# Substitutions in a minibinder against a HypC/HybG/HupF family chaperone

The target was a HypC/HybG/HupF family hydrogenase formation chaperone from Pseudonocardiaceae.

Target sequence: MCVTCSDEAVPVTVLALGDDGLARVDNGRGVEEVSVALVDAAVGDVVLVHAKEAIARLGPAGAPAPSPVDR

Starting binder sequence: SPPRRLSRKELIEAEIIIQFLKIFRSELSPREKRREVERLVRDIKRQVPREELRELAQFFRERLHRMSRRMREFMRMVIRLLMAN

Folding the sequences together gives this model.
């Protein structure tokens, strides 16, 4: 299923980087291949994807806010 | 926690990139795609300062080597039109 083929940009998480600017991403419903040629993405990053092309890097997924450990 | 939010500048750049990608992926002929890119570039030049246009063109230029051949050819045209006076 091509979740990132819609006319809206969709955030996805990078699972693996491949060759030629391609990456496998988690689109929330499964794994999809998208181009990351325009962004400096790493495994674990969330990227914003439109029409199978990443257009922005949103940073690591699930990075916690600093947590007061003494709480 | 959620990923960071895009800045205003990043949102504008993302919107511009989306518009170019819509033309690139369209079923238009190469000649029609060129006309649509020319129209879009004229609109961008009216709205975006020249220095930011140069930054955008340089951003694309630095990434050409990561693009497929077809995307690279299209983006070279975009860069040339962004930089033209």
């Amino acid at each position: 299923m091509c979740v990132t083929c819609s006319d809206e940009a969709v955030p996805v998480t990078v699972l693996a980087l491949g060759d030629d600017g391609l990456a496998r991403v988690d689109n929330g419903r499964g794994v999809e291949e998208v181009s990351v040629a325009l962004v400096d993405a790493a495994v674990g990053d969330v990227v914003l994807v439109h029409a199978k092309e990443a257009i922005a890097r949103l940073g690591p997924a699930g990075a916690p806010a600093p947590s007061p450990v003494d709480r | 926690s959620p990923p960071r939010r895009l800045s205003r500048k990043e949102l504008i750049e993302a919107e511009i990139i989306i518009q170019f990608l819509k033309i690139f992926r369209s079923e238009l002929s190469p000649r029609e795609k060129r006309r649509e890119v020319e129209r879009l570039v004229r609109d961008i030049k009216r709205q975006v300062p020249r220095e930011e246009l140069r930054e955008l063109a340089q951003f694309f230029r630095e990434r050409l080597h990561r693009m497929s051949r077809r995307m690279r050819e299209f983006m070279r045209m975009v860069i040339r039109l962004l930089m033209a006076n």

All structures were generated by computer, and their effects on binding were predicted rather than measured.

## The N-terminal loop and helical contacts

The first candidate, P3M/L6A, ranked lower than the starting design, which served as the baseline. In the binder's N-terminal loop, P3 had packed against target V46 and L58, and L6 against target A56 and L58. No reliable binding pose emerged, perhaps because methionine loosened the loop while alanine covered less of this hydrophobic patch.

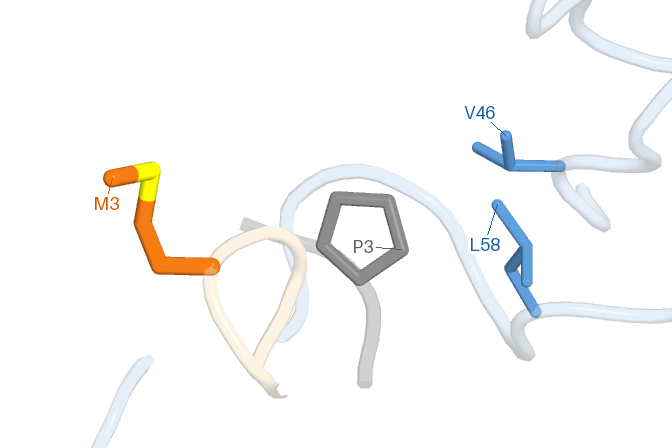
P3M near target V46 and L58, overlaid on the baseline pose, with the old side chain gray, the new one orange and target residues blue. Throughout, dashed lines are the polar contacts of just the one model drawn; the text goes by what most predictions agree on, which may be fewer bonds.

Predicted affinity was far lower for R25T/R63Y, which could not be placed with confidence. R25 in helix 1 had hydrogen-bonded to the target's A51 backbone and paired with its E53. R63 in helix 3 had similarly engaged the target's L38 backbone and D40. Both replacements are uncharged, so neither could preserve a salt bridge.

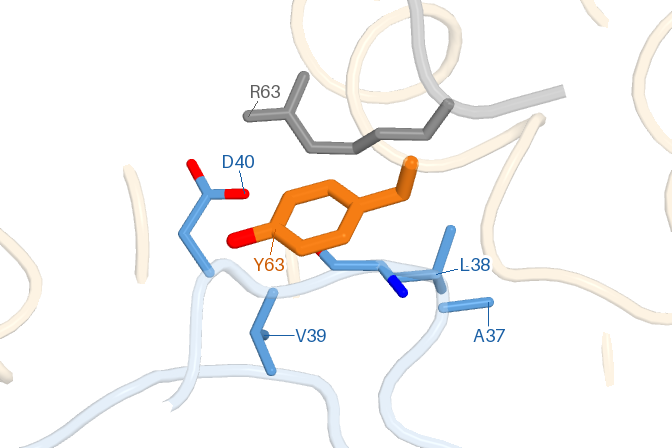
R63Y near target L38 and D40, overlaid on the baseline pose.

R63G/M71P also fell far behind in the prediction, with no dependable pose. Glycine removed the side chain that paired with target D40, and proline replaced a helix 4 methionine lying against target L38 and E53. Both residues tend to destabilize helices, so the fold may have suffered too.

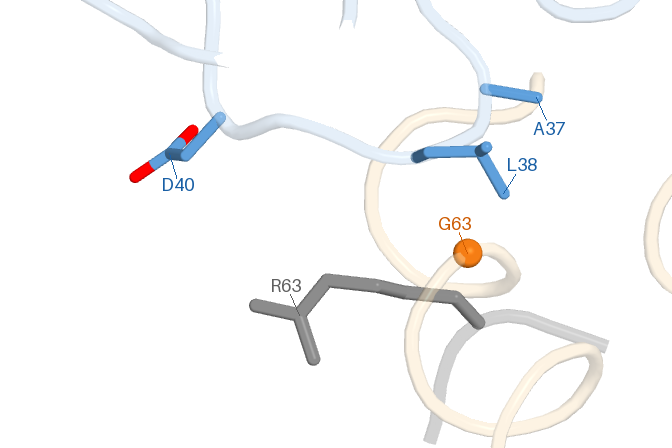
R63G beside target A37, L38 and D40.

I17E/I18T/R66W was a much poorer predicted binder, and its placement was uncertain. Both helix 1 isoleucines had covered target I55, with I18 also touching target H50; polar replacements probably suited that surface less well. In helix 3, tryptophan could not reproduce R66's salt bridge to target D40, which had accompanied hydrogen bonds to the target's A37 and V39 backbone.

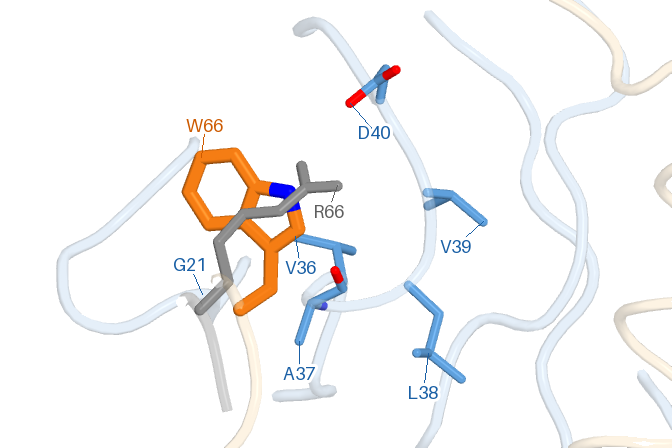
R66W near target A37, V39 and D40, overlaid on the baseline pose.

R4M/I18T/M71D ranked far lower and yielded no trustworthy pose. R4 had tied the loop to the target's R57 and L58 backbone, while I18 and M71 had supplied nonpolar packing. Aspartate at binder position 71 may also have been repelled by target E53, although the three effects could not be separated.

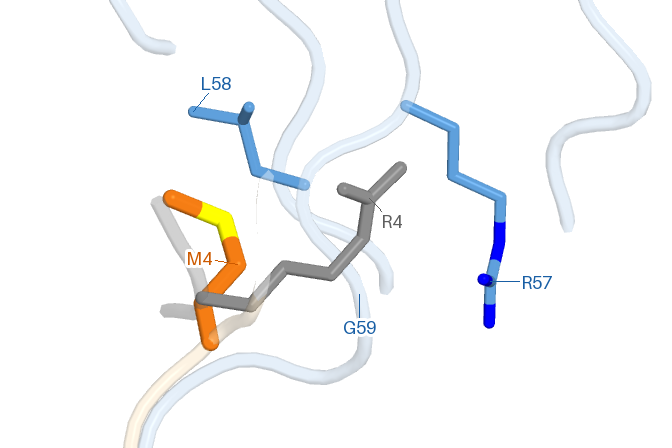
R4M near target R57 and L58, overlaid on the baseline pose.

P3F/I18Y was predicted to be deleterious. Aromatic rings replaced the proline against target V46 and L58 and the isoleucine against target H50 and I55. Poor fit of either ring was plausible, but without a convincing pose the cause stayed open.

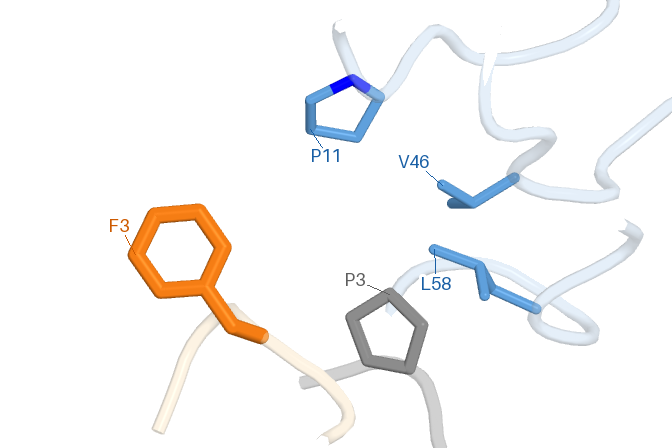
P3F near target P11, V46 and L58, overlaid on the baseline pose.

With S1M/L6Y, predicted affinity was lower and the binding mode unresolved. The terminal S1 had hydrogen-bonded to the target's A63 backbone. Tyrosine, larger and more polar than leucine, may have fitted poorly against target A56 and L58.

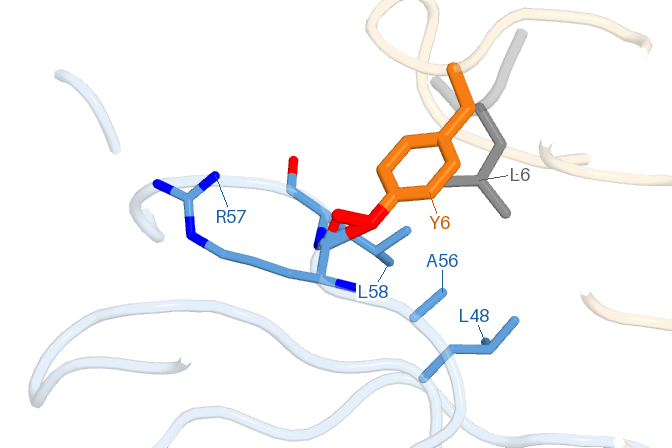
L6Y beside target L48, A56 and L58.

S1L/P3V was predicted to be neutral, so the starting design remained the baseline. The binder shifted, L1 found no lasting contact, and V3 packed against target L58 but not V46. The hydrogen bond from binder S1 therefore looked dispensable.

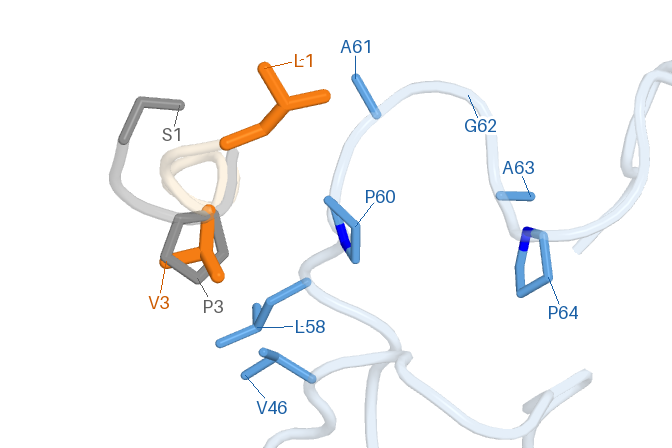
S1L/P3V beside target V46, L58 and A63.

## The surfaces around target L38 and L58

R4D/F59Y came out far ahead in the prediction and became the baseline. In helix 3, F59 had only grazed target L38; Y59 packed against it and hydrogen-bonded to its backbone, a pairing that tyrosine's ring and hydroxyl suit. D4 gave up the arginine's bonds to target R57 and L58 and only brushed target P66. As the pose shifted, however, binder R5 took over bonding to the target's L58 backbone, and binder P2 settled against target P11. Either substitution, or both, could have driven the gain.

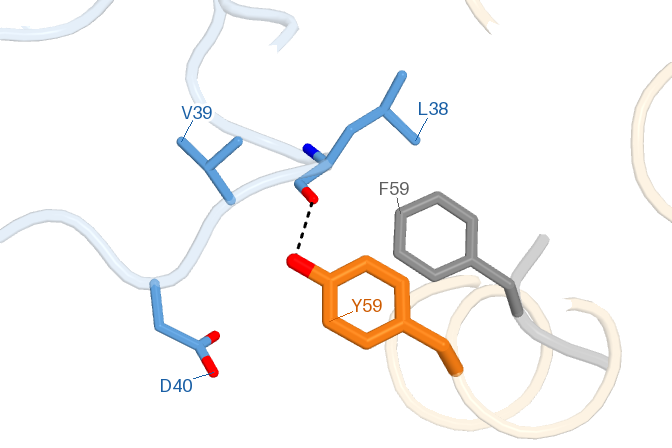
F59Y beside target L38, V39 and D40.

L6F/R66T ranked far below this new baseline, with no reliable pose. Phenylalanine put a rigid ring where leucine had fitted against target A56 and L58. Short, uncharged threonine could not replace R66's salt bridge to target D40 and probably fell short of the neighboring backbone.

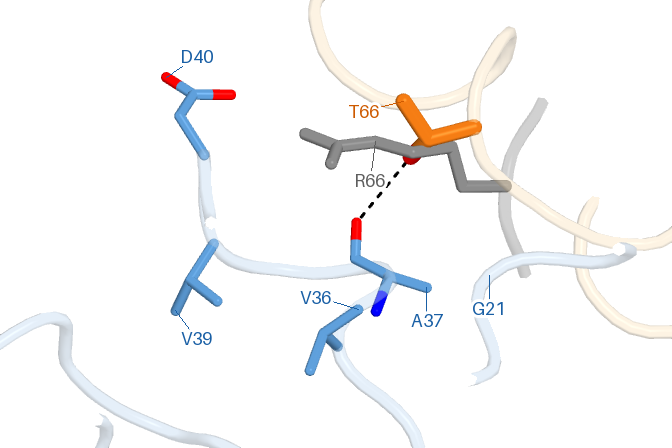
R66T beside target A37, V39 and D40.

D4E/R8K left predicted affinity about the same and was not kept. D4 in the loop and R8 in helix 1 had made only glancing contact with target P66 and D70, respectively, and neither replacement touched the target consistently. Charge-preserving swaps at the rim apparently mattered little.

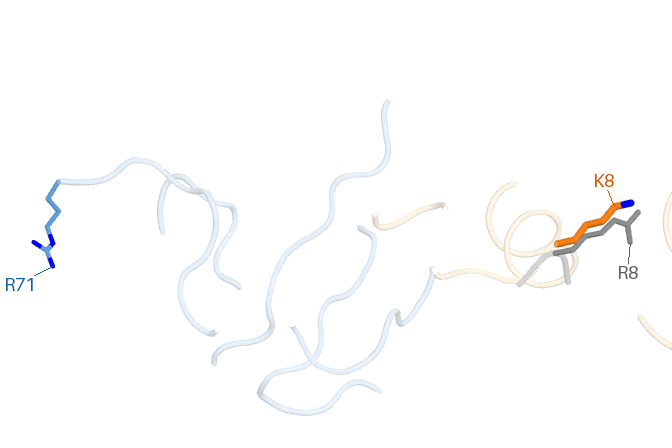
R8K near target R71.

R5I/F60A was predicted to be strongly deleterious and could not be positioned reliably. R5 had hydrogen-bonded to the target's L58 and P60 backbone, while F60 in helix 3 had lightly touched target L38. Isoleucine has no side-chain hydrogen-bond donor, and losing the phenylalanine ring may have disturbed the binder's own packing.

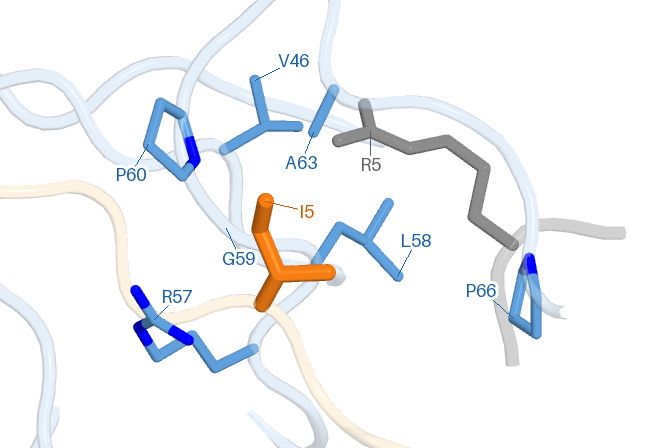
R5I near target L58 and P60, overlaid on the baseline pose.

K22R/Y59L/R63H came out far behind in the prediction, without a settled pose. K22 in helix 1 had paired with target D7, a role arginine could in principle fill. The likelier costs lay in helix 3: leucine lacked the hydroxyl to bond with the target's L38 backbone, and short, mostly neutral histidine was a weak partner for target D40.

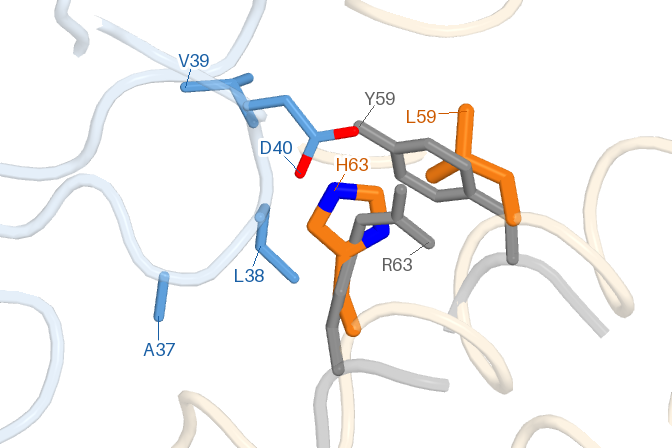
Y59L/R63H beside target L38, V39 and D40.

## The regions around target I55, D40 and P66

P3W/K45R ranked higher and was adopted as the baseline. In the shifted loop, P3 had no longer held any steady contact, whereas W3 spread its broad indole ring over target A9, L48 and I55. Binder P2 also gained packing against target L48. Position 45, in helix 2, stayed off the interface, making tryptophan the likelier contributor, though it was not tested alone.

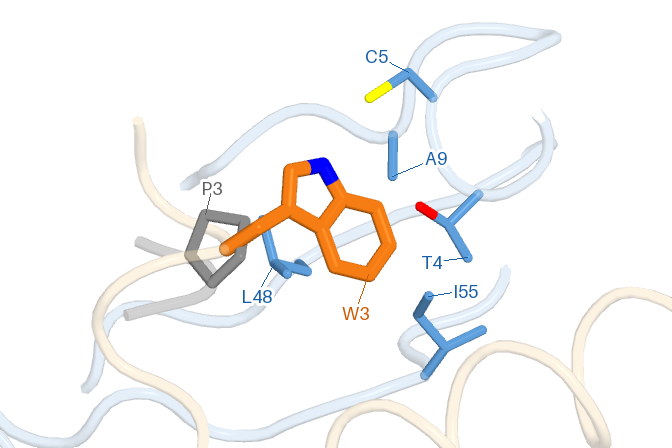
P3W beside target A9, L48 and I55.

L6M/F60W was a poorer predicted binder. M6 kept leucine's contacts and added target L48, while W60 still packed against target L38 and gained a hydrogen bond to its backbone. Elsewhere, binder Y59 lost its own bond to that backbone, R5 lost its bond to target L58, and K22 left target H50. The new contacts may not have repaid those they displaced.

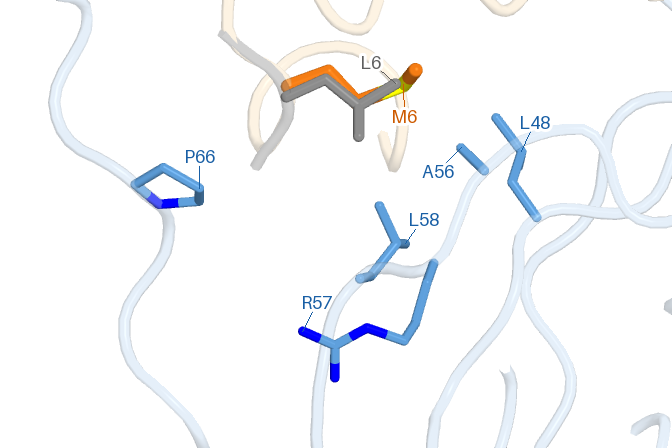
L6M beside target L48, A56 and L58.

Predicted affinity was much lower for K9I/A14Q/R66A, whose pose was uncertain. In helix 1, K9 had only skimmed target D70, and A14 target I55, where glutamine may have been too bulky. Alanine removed R66's charge and its reach toward target A37, V39 and D40.

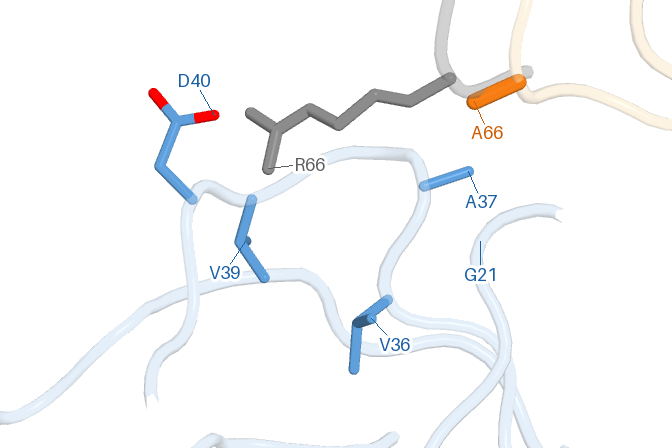
R66A beside target A37, V39 and D40.

R5Y/E13R/R66K was predicted to be beneficial and replaced the baseline. Y5 traded hydrogen bonds to the target's L58 and A63 backbone for packing along target P66, S67 and P68. Position 13 in helix 1 made no steady contact before or after. K66 lacked the salt bridge to target D40, but hydrogen-bonded to the target's V36 and V39 backbone and still packed against its A37. Unlike tryptophan, threonine or alanine, lysine kept a long, positive side chain here, which probably explained why it was tolerated. The gain could not be assigned to one substitution.

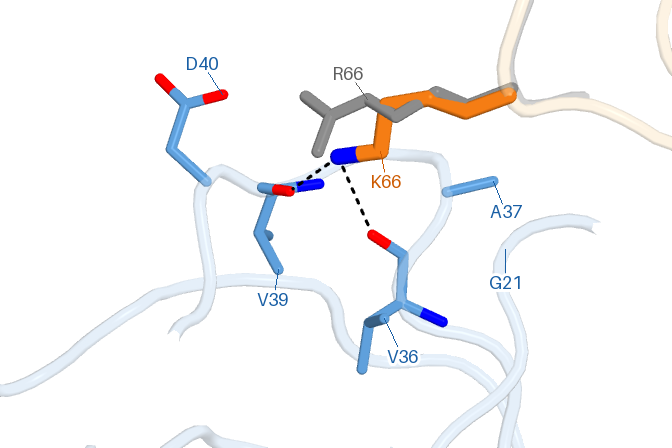
R66K beside target V36, A37, V39 and D40.

Y5E/A14R/F60Y ranked far lower. E5 lost the tyrosine's contacts with the target's tail. R14 stretched across target L48, I55 and A56, where alanine had touched only I55, and Y60 packed more closely against target L38. The pose moved, with binder P2 leaving target P11 and L48 and binder W3 leaving target A9. A large charged side chain on this hydrophobic patch may have crowded the loop away.

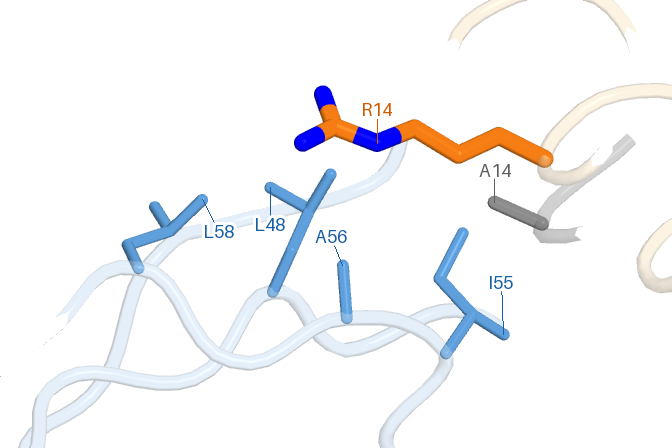
A14R beside target L48, I55 and A56.

Y5R/E15M was a better predicted binder and was carried forward. The restored R5 only brushed target L58, A63 and P66, giving up the tyrosine's packing. In helix 1, however, nonpolar M15 rested against target C5, where glutamate had made no steady contact. The pose shifted, binder W3 gained packing and a backbone hydrogen bond at target S6, and binder L21 reached target H50. Better coverage of the target's N-terminal region plausibly accounted for the gain.

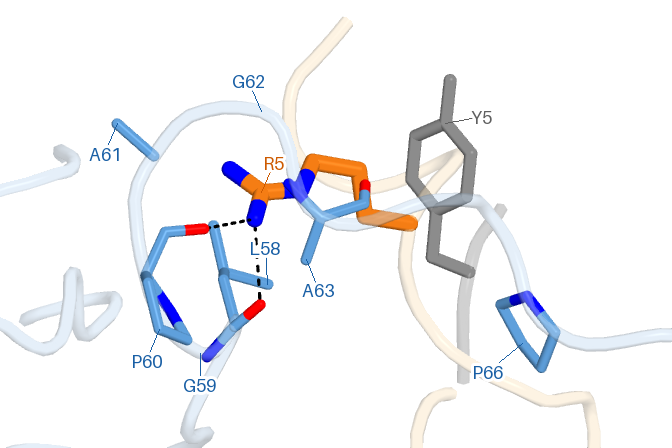
Y5R beside target L58, A63 and P66.

## The assembled interface

That candidate was the best overall, carrying P3W/R4D/E13R/E15M/K45R/F59Y/R66K. It ranked far higher than the starting design, and its interface was predicted with confidence.

Final binder sequence: SPWDRLSRKELIRAMIIIQFLKIFRSELSPREKRREVERLVRDIRRQVPREELRELAQYFRERLHKMSRRMREFMRMVIRLLMAN

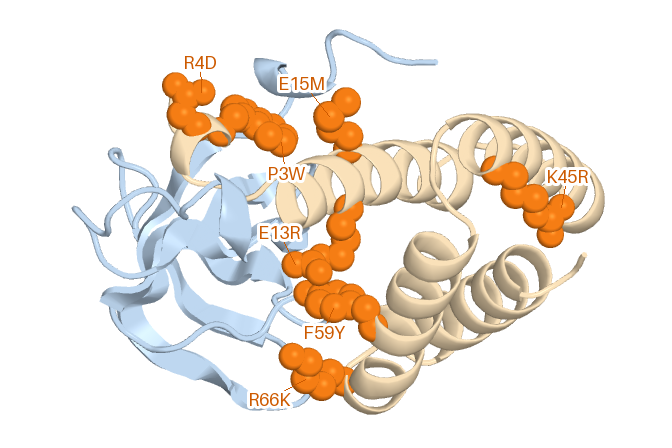
The whole final complex, with the target pale blue, the binder pale orange and side chains that differ from the start as orange spheres.

The predictions favored hydrophobic cover over the target's L48, I55, A56 and L58 and its N-terminal region. In the binder, that meant P2, a broad ring at W3, leucine at position 6, a small A14, and nonpolar M15, I17, I18 and L21. At the edge, binder K22 paired with target E8, and R25 lay against target A51.

Along the target's A37 to D40 loop, the favored binder residues were Y59, offering both packing and a backbone hydrogen bond, and long, positive side chains at positions 63 and 66. In the final model, both R63 and K66 formed salt bridges with target D40. Binder positions 1, 4, 5 and 8 appeared more accommodating, and the substitutions at 13 and 45 had no direct role in the modelled interface.

Since substitutions were always combined, the cautions rest on recurring patterns. The predictions disfavored candidates that replaced binder L6, I18, F60 or M71, put a large polar residue at position 14, or removed the positive charge at 63 or 66. They also went against candidates whose added contacts came at the expense of established ones.